# A minibinder against the tryptophan-rich surface of a PilT domain protein

The most distinctive residue at this site is a tryptophan, set in a target helix with a second tryptophan close by in sequence. The target is a PilT protein domain protein from Bacteria candidate phyla, and the binder is a 90-residue minibinder. Structures and binding effects alike are computed, the effects by scoring interfaces that a model generated; none is measured.

Target sequence: MIRVVLDTNVLITAFKDEYSYQKQIIDEAIKGNIQAFANNQTLRENSFILKKLIHDTEYQKELDRFLRQVNIVQNKRKVHIVSDPEDNKILESALEAKADYLITEDKALLELKKVSGVKIVEPADFWVGYQESTGNDPWKKWVSFVAGDRNGKN

Starting binder sequence: MEIEPREYKPGEKAPDLKDLPKKGELKSMEEEKYKIEYVELPEGYSLIRLYVREGGKFVPVVDLRAKVESELDLKKLISKLFVYFEKYFQ

Here is the predicted structure of the unmutated complex.
């Protein structure tokens, strides 16, 4: 099962934009198809921020469901790989969780590409790759549409 | 890549895609409950329009427009189309 750590901005976008890739990722975590990890301090800070931003009752229920699914890790080591201390804390959580992915839009983190087996990716890149790994791949449907125009096969 | 969604409200008219300056052929796929139009535009843009059938006719739901410079860009655009499709038909 894919193991992920999500940046705060990913969570904010997921609960503000129902058509975002971030929302799709969160929905998969709520379903238990993706394992999300966070340390306790980051989780409390994210919960506090999101509860102040979210006014829609259904989104509040979804936030609660997500928070219940999050696996807690304890950061036992400090990293100083980037300049922003908050980014280092999220990276620490990803390393401690042995995450497959750190999902973020932060350019400083994205420029690292990979740290100790943790791939650092944008939400769109994660989501496209995730859909390719499942049996429900929009790209295959699209290719059939274009190929059907030329070859007549579905 | 930045996708530019233009969402349509109920009853809102959409510009006819045949009237746009185009680089390629306007392609259309029609199914029982939905229709998709796809066209390549100048300067590397692609546009996809999703329609759904309501009251016996297809009504526009969203235009998704993006500059497509790679296969990955197109995959992202198609993935976003699928997000809209699933939200409407769930």
């Amino acid at each position: 099962m894919i193991r992920v750590v999500l940046d705060t901005n990913v969570l904010i976008t997921a609960f503000k934009d129902e058509y975002s890739y971030q929302k799709q990722i969160i929905d998969e975590a709520i379903k238990g198809n993706i394992q999300a990890f966070a340390n306790n301090q980051t989780l409390r800070e994210n919960s506090f921020i999101l509860k102040k931003l979210i006014h829609d009752t259904e989104y509040q229920k979804e936030l609660d469901r997500f928070l219940r699914q999050v696996n807690i890790v304890q950061n036992k080591r400090k990293v100083h790989i980037v300049s922003d201390p908050e980014d280092n804390k999220i990276l620490e959580s990803a390393l401690e969780a042995k995450a497959d992915y750190l999902i973020t839009e932060d350019k400083a983190l994205l420029e690292l590409k990979k740290v100790s087996g943790v791939k650092i990716v944008e939400p769109a890149d994660f989501w496209v790759g995730y859909q390719e790994s499942t049996g429900n791949d929009p790209w295959k449907k699209w290719v059939s549409f274009v190929a059907g125009d030329r070859n007549g096969k579905n | 890549m930045e996708i530019e969604p233009r969402e349509y409200k109920p009853g809102e008219k959409a510009p006819d895609l045949k009237d746009l300056p185009k680089k390629g052929e306007l392609k259309s796929m029609e199914e029982e409950k939905y229709k998709i139009e796809y066209v390549e535009l100048p300067e590397g843009y692609s546009l996809i329009r999703l329609y759904v059938r309501e009251g016996g006719k297809f009504v526009p739901v969203v235009d998704l427009r993006a500059k497509v410079e790679s296969e990955l860009d197109l995959k992202k655009l198609i993935s976003k189309l699928f997000v809209y499709f699933e939200k409407y038909f769930q």

The tryptophan is target Trp142. In the starting design, binder residues Ile36, Tyr38 and Ile78 lie against it. Ile36 and Tyr38 belong to a strand, while Ile78 belongs to the long helix that supplies most of the interface. Along that helix, Lys75 and Lys76 form salt bridges with target Glu132 and Asp125, and Lys80 hydrogen-bonds to the backbone of target Tyr19. Each design below is compared with the reference, meaning the best design so far.

## The helix beside the target's proline

What the p.Phe82Met variant is predicted to do to binding, relative to the reference, is improve it. Phe82 sits on the binder helix and touches only target Pro138. Met82 keeps that contact and adds Trp139 and Trp142. Elsewhere, binder Lys27 gains contacts with Phe145 and Val146, while Tyr38, Glu71 and Leu74 each give up a tryptophan contact. A plausible reason is that methionine's flexible, greasy side chain settles more easily against aromatic rings. This single swap is carried forward as the new reference.

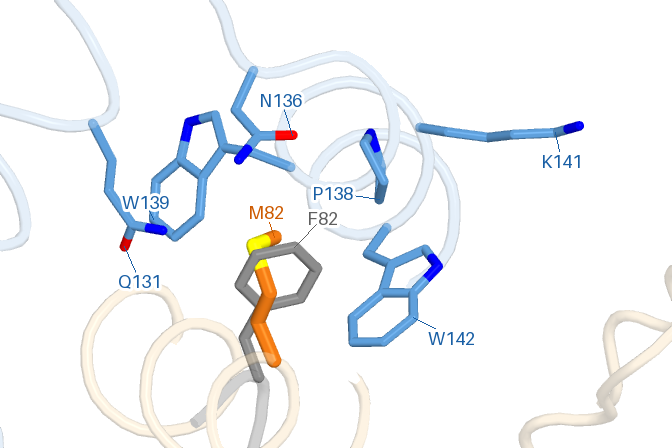
Close-up of p.Phe82Met, with the old side chain in gray, the new one in orange and target residues including Pro138, Trp139 and Trp142 in blue. The close-ups each come from a single predicted structure, whose polar contacts are dashed; the text follows the consensus of the predictions, so the two can differ.

## The central strand and the tryptophan pair

The predicted binding call for p.Tyr34Trp/p.Tyr84Leu against the target is a loss, and a large one. In the reference, Tyr34 on the strand both hydrogen-bonds to and rests against target Trp142, while Tyr84 on the helix lies against target Tyr19. With both swaps the model settles on no reliable binding arrangement, so the new contacts cannot be read. Losing the Tyr34 hydroxyl may contribute, but the two swaps cannot be separated. The reference stands.

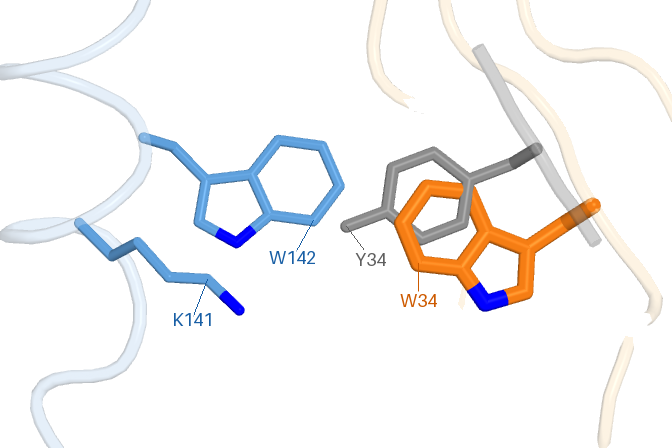
Close-up of p.Tyr34Trp, showing target Lys141 and Trp142.

p.Tyr38Ala/p.Ile78Lys is predicted to weaken binding by a wide margin. Tyr38 covers target Val146, which Ala38 only grazes. Ile78 nestles among Trp139, Trp142 and Val143; Lys78 keeps the tryptophans, loses the valine and forms a salt bridge with target Asp137. Tyr34 also loses its contacts with Trp142. The new salt bridge evidently does not compensate in the prediction, perhaps because a charged side chain suits this greasy patch poorly. The reference is unchanged.

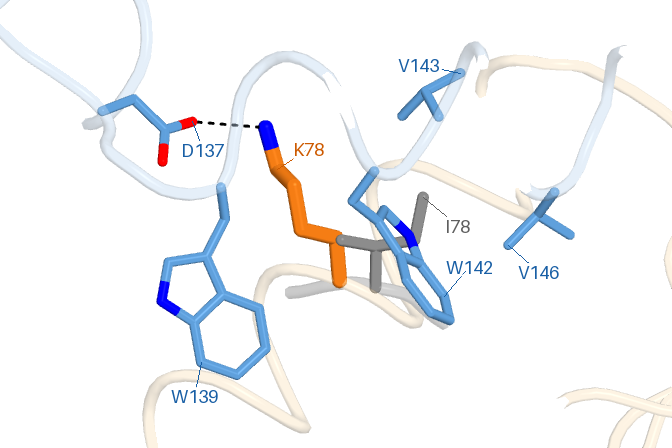
Close-up of p.Ile78Lys, showing target Asp137, Trp139, Trp142, Val143 and Val146.

## The outer strands and the helix end

What the p.Glu7Arg/p.Ser28Val variant is expected to do to binding, relative to the reference, is improve it. Glu7, on the first strand, comes only marginally near target Tyr19, whereas Arg7 lies against that tyrosine and hydrogen-bonds to it. Residue 28, on the second strand, stays at the fringe of Phe145 as either serine or valine. The longer arginine probably matters through its added reach, though the pair was never split. Both swaps enter the reference.

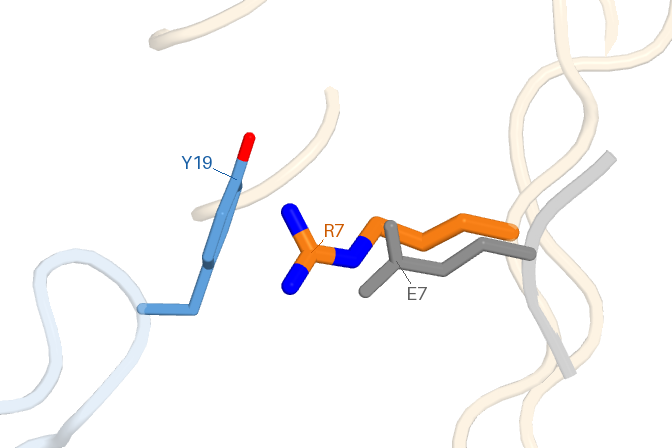
Close-up of p.Glu7Arg, showing target Tyr19.

The modelled binding call for p.Phe85Ile/p.Glu86Leu against the target is a large loss. Phe85, near the end of the helix, lies against Trp142; Ile85 holds no steady contact with the target. Glu86 has only marginal contact with Gln24 and Asn136, and Leu86 keeps just the first. Hydrogen bonds from Tyr34 to Trp142 and from Ser79 to Trp139 disappear as well, as does Met82's contact with Pro138. The smaller, non-aromatic isoleucine may simply cover less of the tryptophan. The reference is kept.

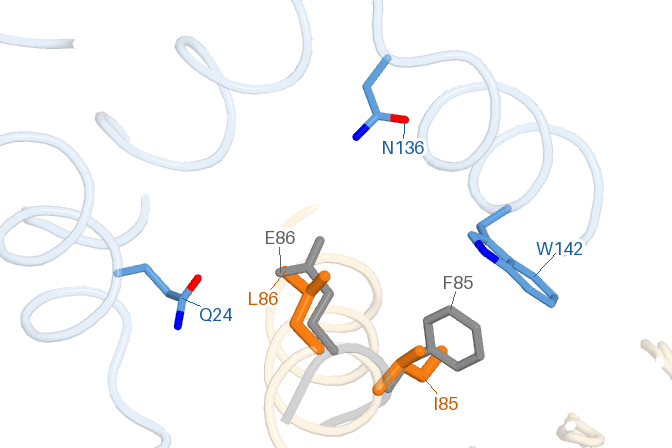
Close-up of p.Phe85Ile/p.Glu86Leu, showing target Gln24, Asn136 and Trp142.

## The lysines of the helix

p.Lys76Phe/p.Tyr84Trp is predicted to weaken binding severely. Lys76 rests against Ala124 and Val128 and forms a salt bridge with target Asp125. Phe76 still touches all three residues, and the hydrogen bond from the binder's backbone to Tyr21 survives, but the salt bridge is gone. Trp84 keeps the contact with Tyr19 that Tyr84 had. Loss of the positive charge opposite Asp125 is the likeliest reason, though the second swap may share the blame. Neither is adopted.

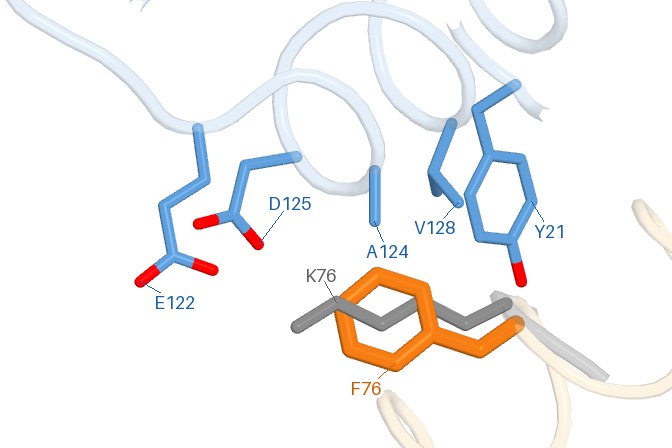
Close-up of p.Lys76Phe, showing target Tyr21, Glu122, Ala124, Asp125 and Val128.

What the p.Lys27Tyr/p.Val28Ile variant does to binding, relative to the reference, is predicted to be a reduction, plain but not drastic. Lys27, on the second strand, lies along target Phe145; Tyr27 shifts to Val146. Ile28 remains as peripheral as Val28. Meanwhile Tyr34 loses both its hydrogen bond and its packing with Trp142, and Ile36 leaves Phe145. The bulkier ring at 27 may disturb these neighbors. The reference does not change.

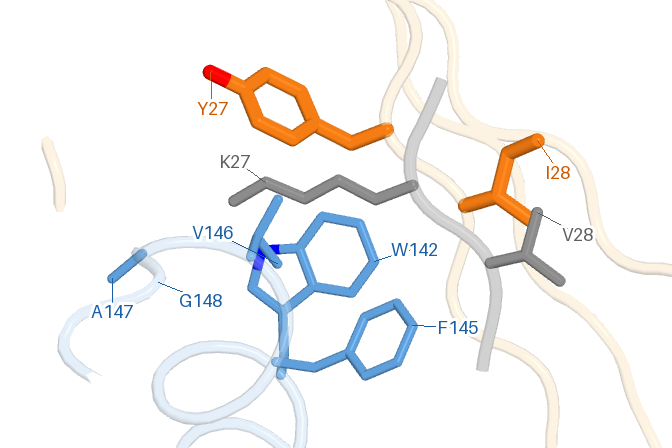
Close-up of p.Lys27Tyr/p.Val28Ile, showing target Trp142, Phe145, Val146, Ala147 and Gly148.

The computed binding call for p.Tyr38Trp/p.Lys75Met against the target is a large loss. Tyr38 covers Phe145 and Val146. Lys75 lies among Val128, Glu132, Trp139 and Val143, with a salt bridge to Glu132. The model finds no dependable placement for the double variant, so its contacts remain unknown. Methionine cannot pair with the acidic Glu132, which may be part of the cause; the contribution of Trp38 is unresolved. The reference stays in place.

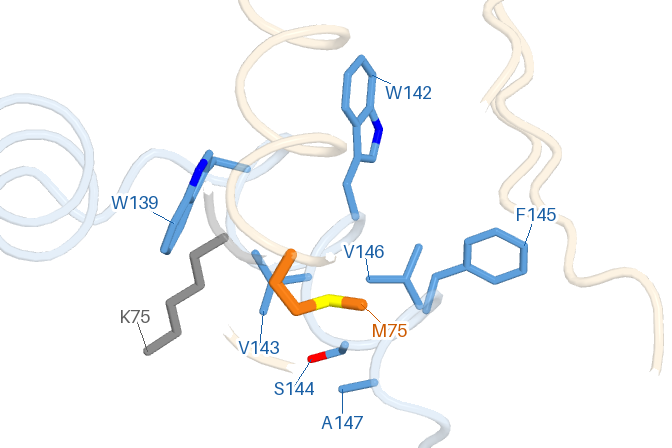
Close-up of p.Lys75Met laid onto the earlier design's pose, showing target residues including Trp139, Trp142, Val143 and Val146.

p.Leu81Trp/p.Lys87Ile is likewise predicted to weaken binding greatly. Leu81 sits against Trp142. Lys87 touches Glu18 and Tyr19 near the end of the helix, with the like charge of target Lys23 nearby. Here too the variant's modelled pose is unreliable. Tryptophan is much larger than leucine and may not fit at 81, but nothing separates its effect from that of Ile87. The swaps are dropped.

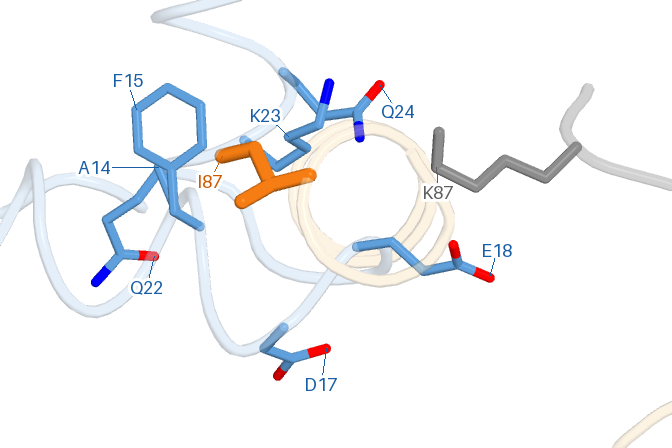
Close-up of p.Lys87Ile laid onto the earlier design's pose, showing target residues including Glu18, Lys23 and Gln24.

## Polar anchors at the strand and helix

What the p.Tyr34Phe/p.Lys80Leu variant is predicted to do to binding, relative to the reference, is reduce it sharply. Phe34 still lies against Trp142 but lacks Tyr34's hydrogen bond. Leu80 still touches Tyr21 but lacks the hydrogen bond that Lys80's side chain makes to the backbone of Tyr19. Packing thus survives at both positions while a polar contact vanishes at each, which probably accounts for much of the loss. How it divides between them is unknown, and the reference remains.

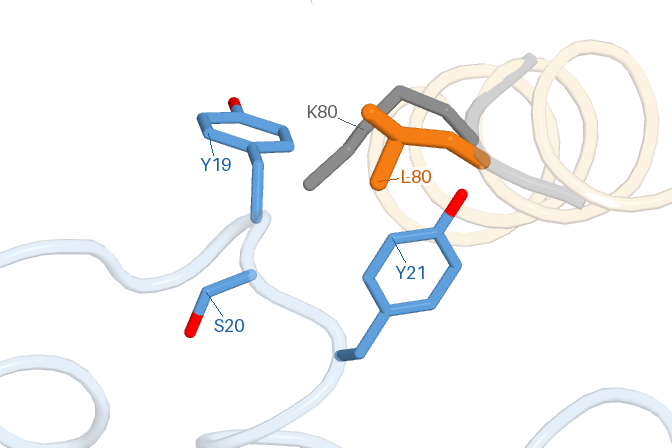
Close-up of p.Lys80Leu, showing target Tyr19, Ser20 and Tyr21.

The predicted binding call for p.Ser79Ala/p.Val83Ile against the target is a gain. Ser79, on the helix, hydrogen-bonds to Gln131 and Trp139; Ala79 gives up both bonds and rests against Trp139. Val83 touches Tyr19 and Gln24, and Ile83 adds Tyr21. The slightly larger isoleucine plausibly covers more of the target, and the lost serine bonds do not prevent an overall gain. The credit stays with the pair, which joins the reference.

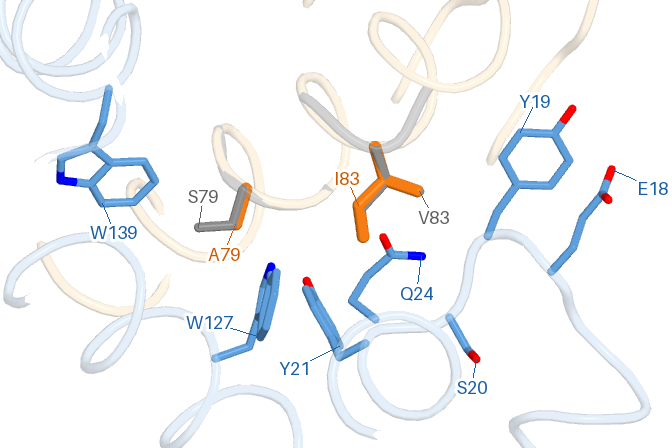
Close-up of p.Ser79Ala/p.Val83Ile, showing target residues including Tyr19, Tyr21, Gln24 and Trp139.

## The two ends of the helix

p.Leu72Ile is predicted to have no appreciable effect on binding. Leucine and isoleucine both rest against target Val128 from the start of the helix. Arg7's hydrogen bond to Tyr19 disappears in the variant's model, with no visible cost. The two side chains are similar in size and greasiness, which fits the result. The reference keeps Leu72.

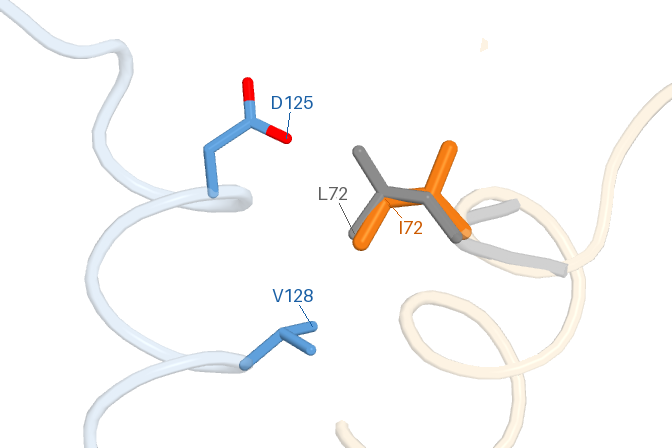
Close-up of p.Leu72Ile, showing target Asp125 and Val128.

What the p.Ile36Tyr/p.Ile78Tyr variant does to binding, relative to the reference, is expected to be a plain reduction. Tyr36 holds the same neighbors as Ile36, Trp142 and Phe145. Tyr78 keeps Trp139 and Trp142 but loses Val143 and Val146, which Ile78 reaches. Tyr34 again loses its contacts with Trp142. The larger, more polar tyrosine may fit poorly at 78, though Tyr36 could also contribute. Both isoleucines stay.

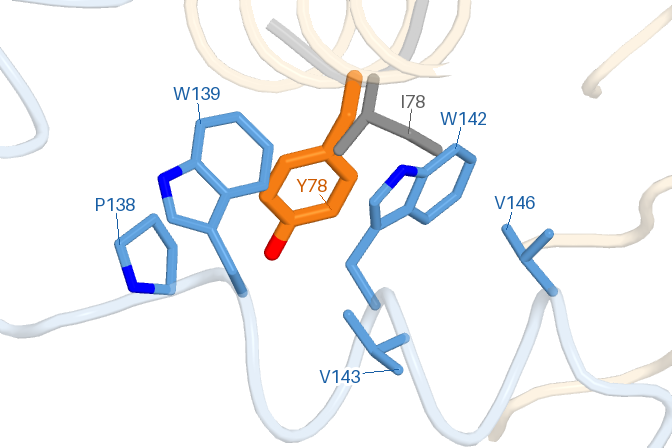
Close-up of p.Ile78Tyr, showing target Pro138, Trp139, Trp142, Val143 and Val146.

The modelled binding call for p.Glu31His/p.Lys87Asn against the target is no change. Glu31, in a loop, forms a salt bridge with target Lys141, which His31 merely brushes. Lys87 contacts Glu18 and Tyr19; Asn87 keeps the tyrosine and hydrogen-bonds to the backbone of Glu18. The lost salt bridge and the new hydrogen bond may offset each other. The reference carries on as before.

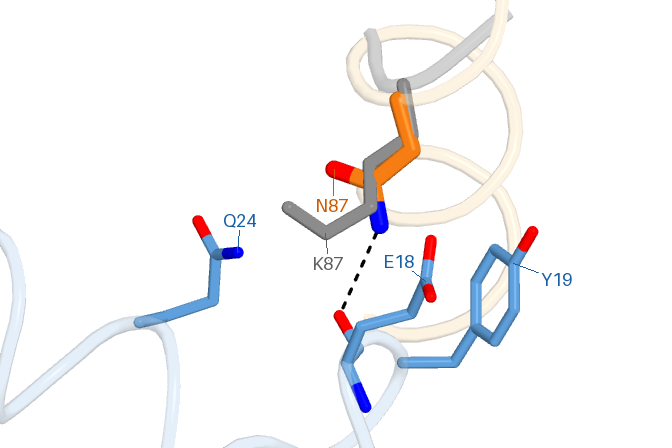
Close-up of p.Lys87Asn, showing target Glu18, Tyr19 and Gln24.

p.Val28Trp/p.Lys80Gln is predicted to weaken binding, plainly though not drastically. Trp28 remains at the edge of Phe145, as Val28 was. Gln80 keeps both the hydrogen bond to the backbone of Tyr19 and the contact with Tyr21. Arg7 loses its hydrogen bond to Tyr19, but the same loss came without penalty in p.Leu72Ile. The contacts therefore do not explain this result, and the reference is retained.

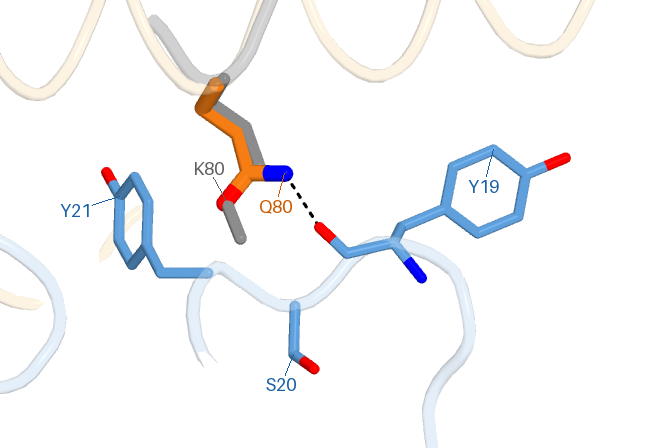
Close-up of p.Lys80Gln, showing target Tyr19, Ser20 and Tyr21.

## The assembled interface

The best design overall combines p.Glu7Arg, p.Ser28Val, p.Ser79Ala, p.Phe82Met and p.Val83Ile. It is predicted to bind far better than the starting design, and its modelled interface is confident.

Final binder sequence: MEIEPRRYKPGEKAPDLKDLPKKGELKVMEEEKYKIEYVELPEGYSLIRLYVREGGKFVPVVDLRAKVESELDLKKLIAKLMIYFEKYFQ

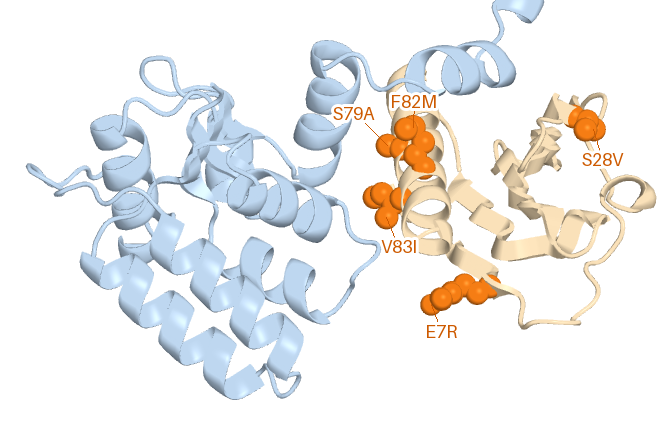
The whole final complex, with the target in pale blue, the binder in pale orange and the side chains that differ from the start as orange spheres.

## What this target wants from a binder

The predictions favor a greasy helix face against Trp139 and Trp142. Met82 has the clearest support, because its swap was made alone. Ile78 also looks well suited, since lysine and tyrosine both appear in weaker designs, though always with a partner swap. Leu81 and Phe85 are best kept for their contacts with Trp142, and position 72 accepts leucine or isoleucine.

Around this core, the predictions favor lysine at 75 and 76, facing Glu132 and Asp125, and at 80, beside Tyr19. On the strand, they favor tyrosine at 34, where hydrogen bonding and packing meet on Trp142, and at 38, against Phe145 and Val146. Near Tyr19, Arg7 and Ile83 each belong to a favorable pair, while Tyr84 is best left alone.

What to avoid is a charge at 78, the loss of the helix lysines' charge, or a bulky tryptophan in place of Leu81, Tyr34 or Tyr38. These cautions rest on paired swaps, so the share of each remains uncertain. Glu31 and Lys87 appear more tolerant, at least when changed together to histidine and asparagine.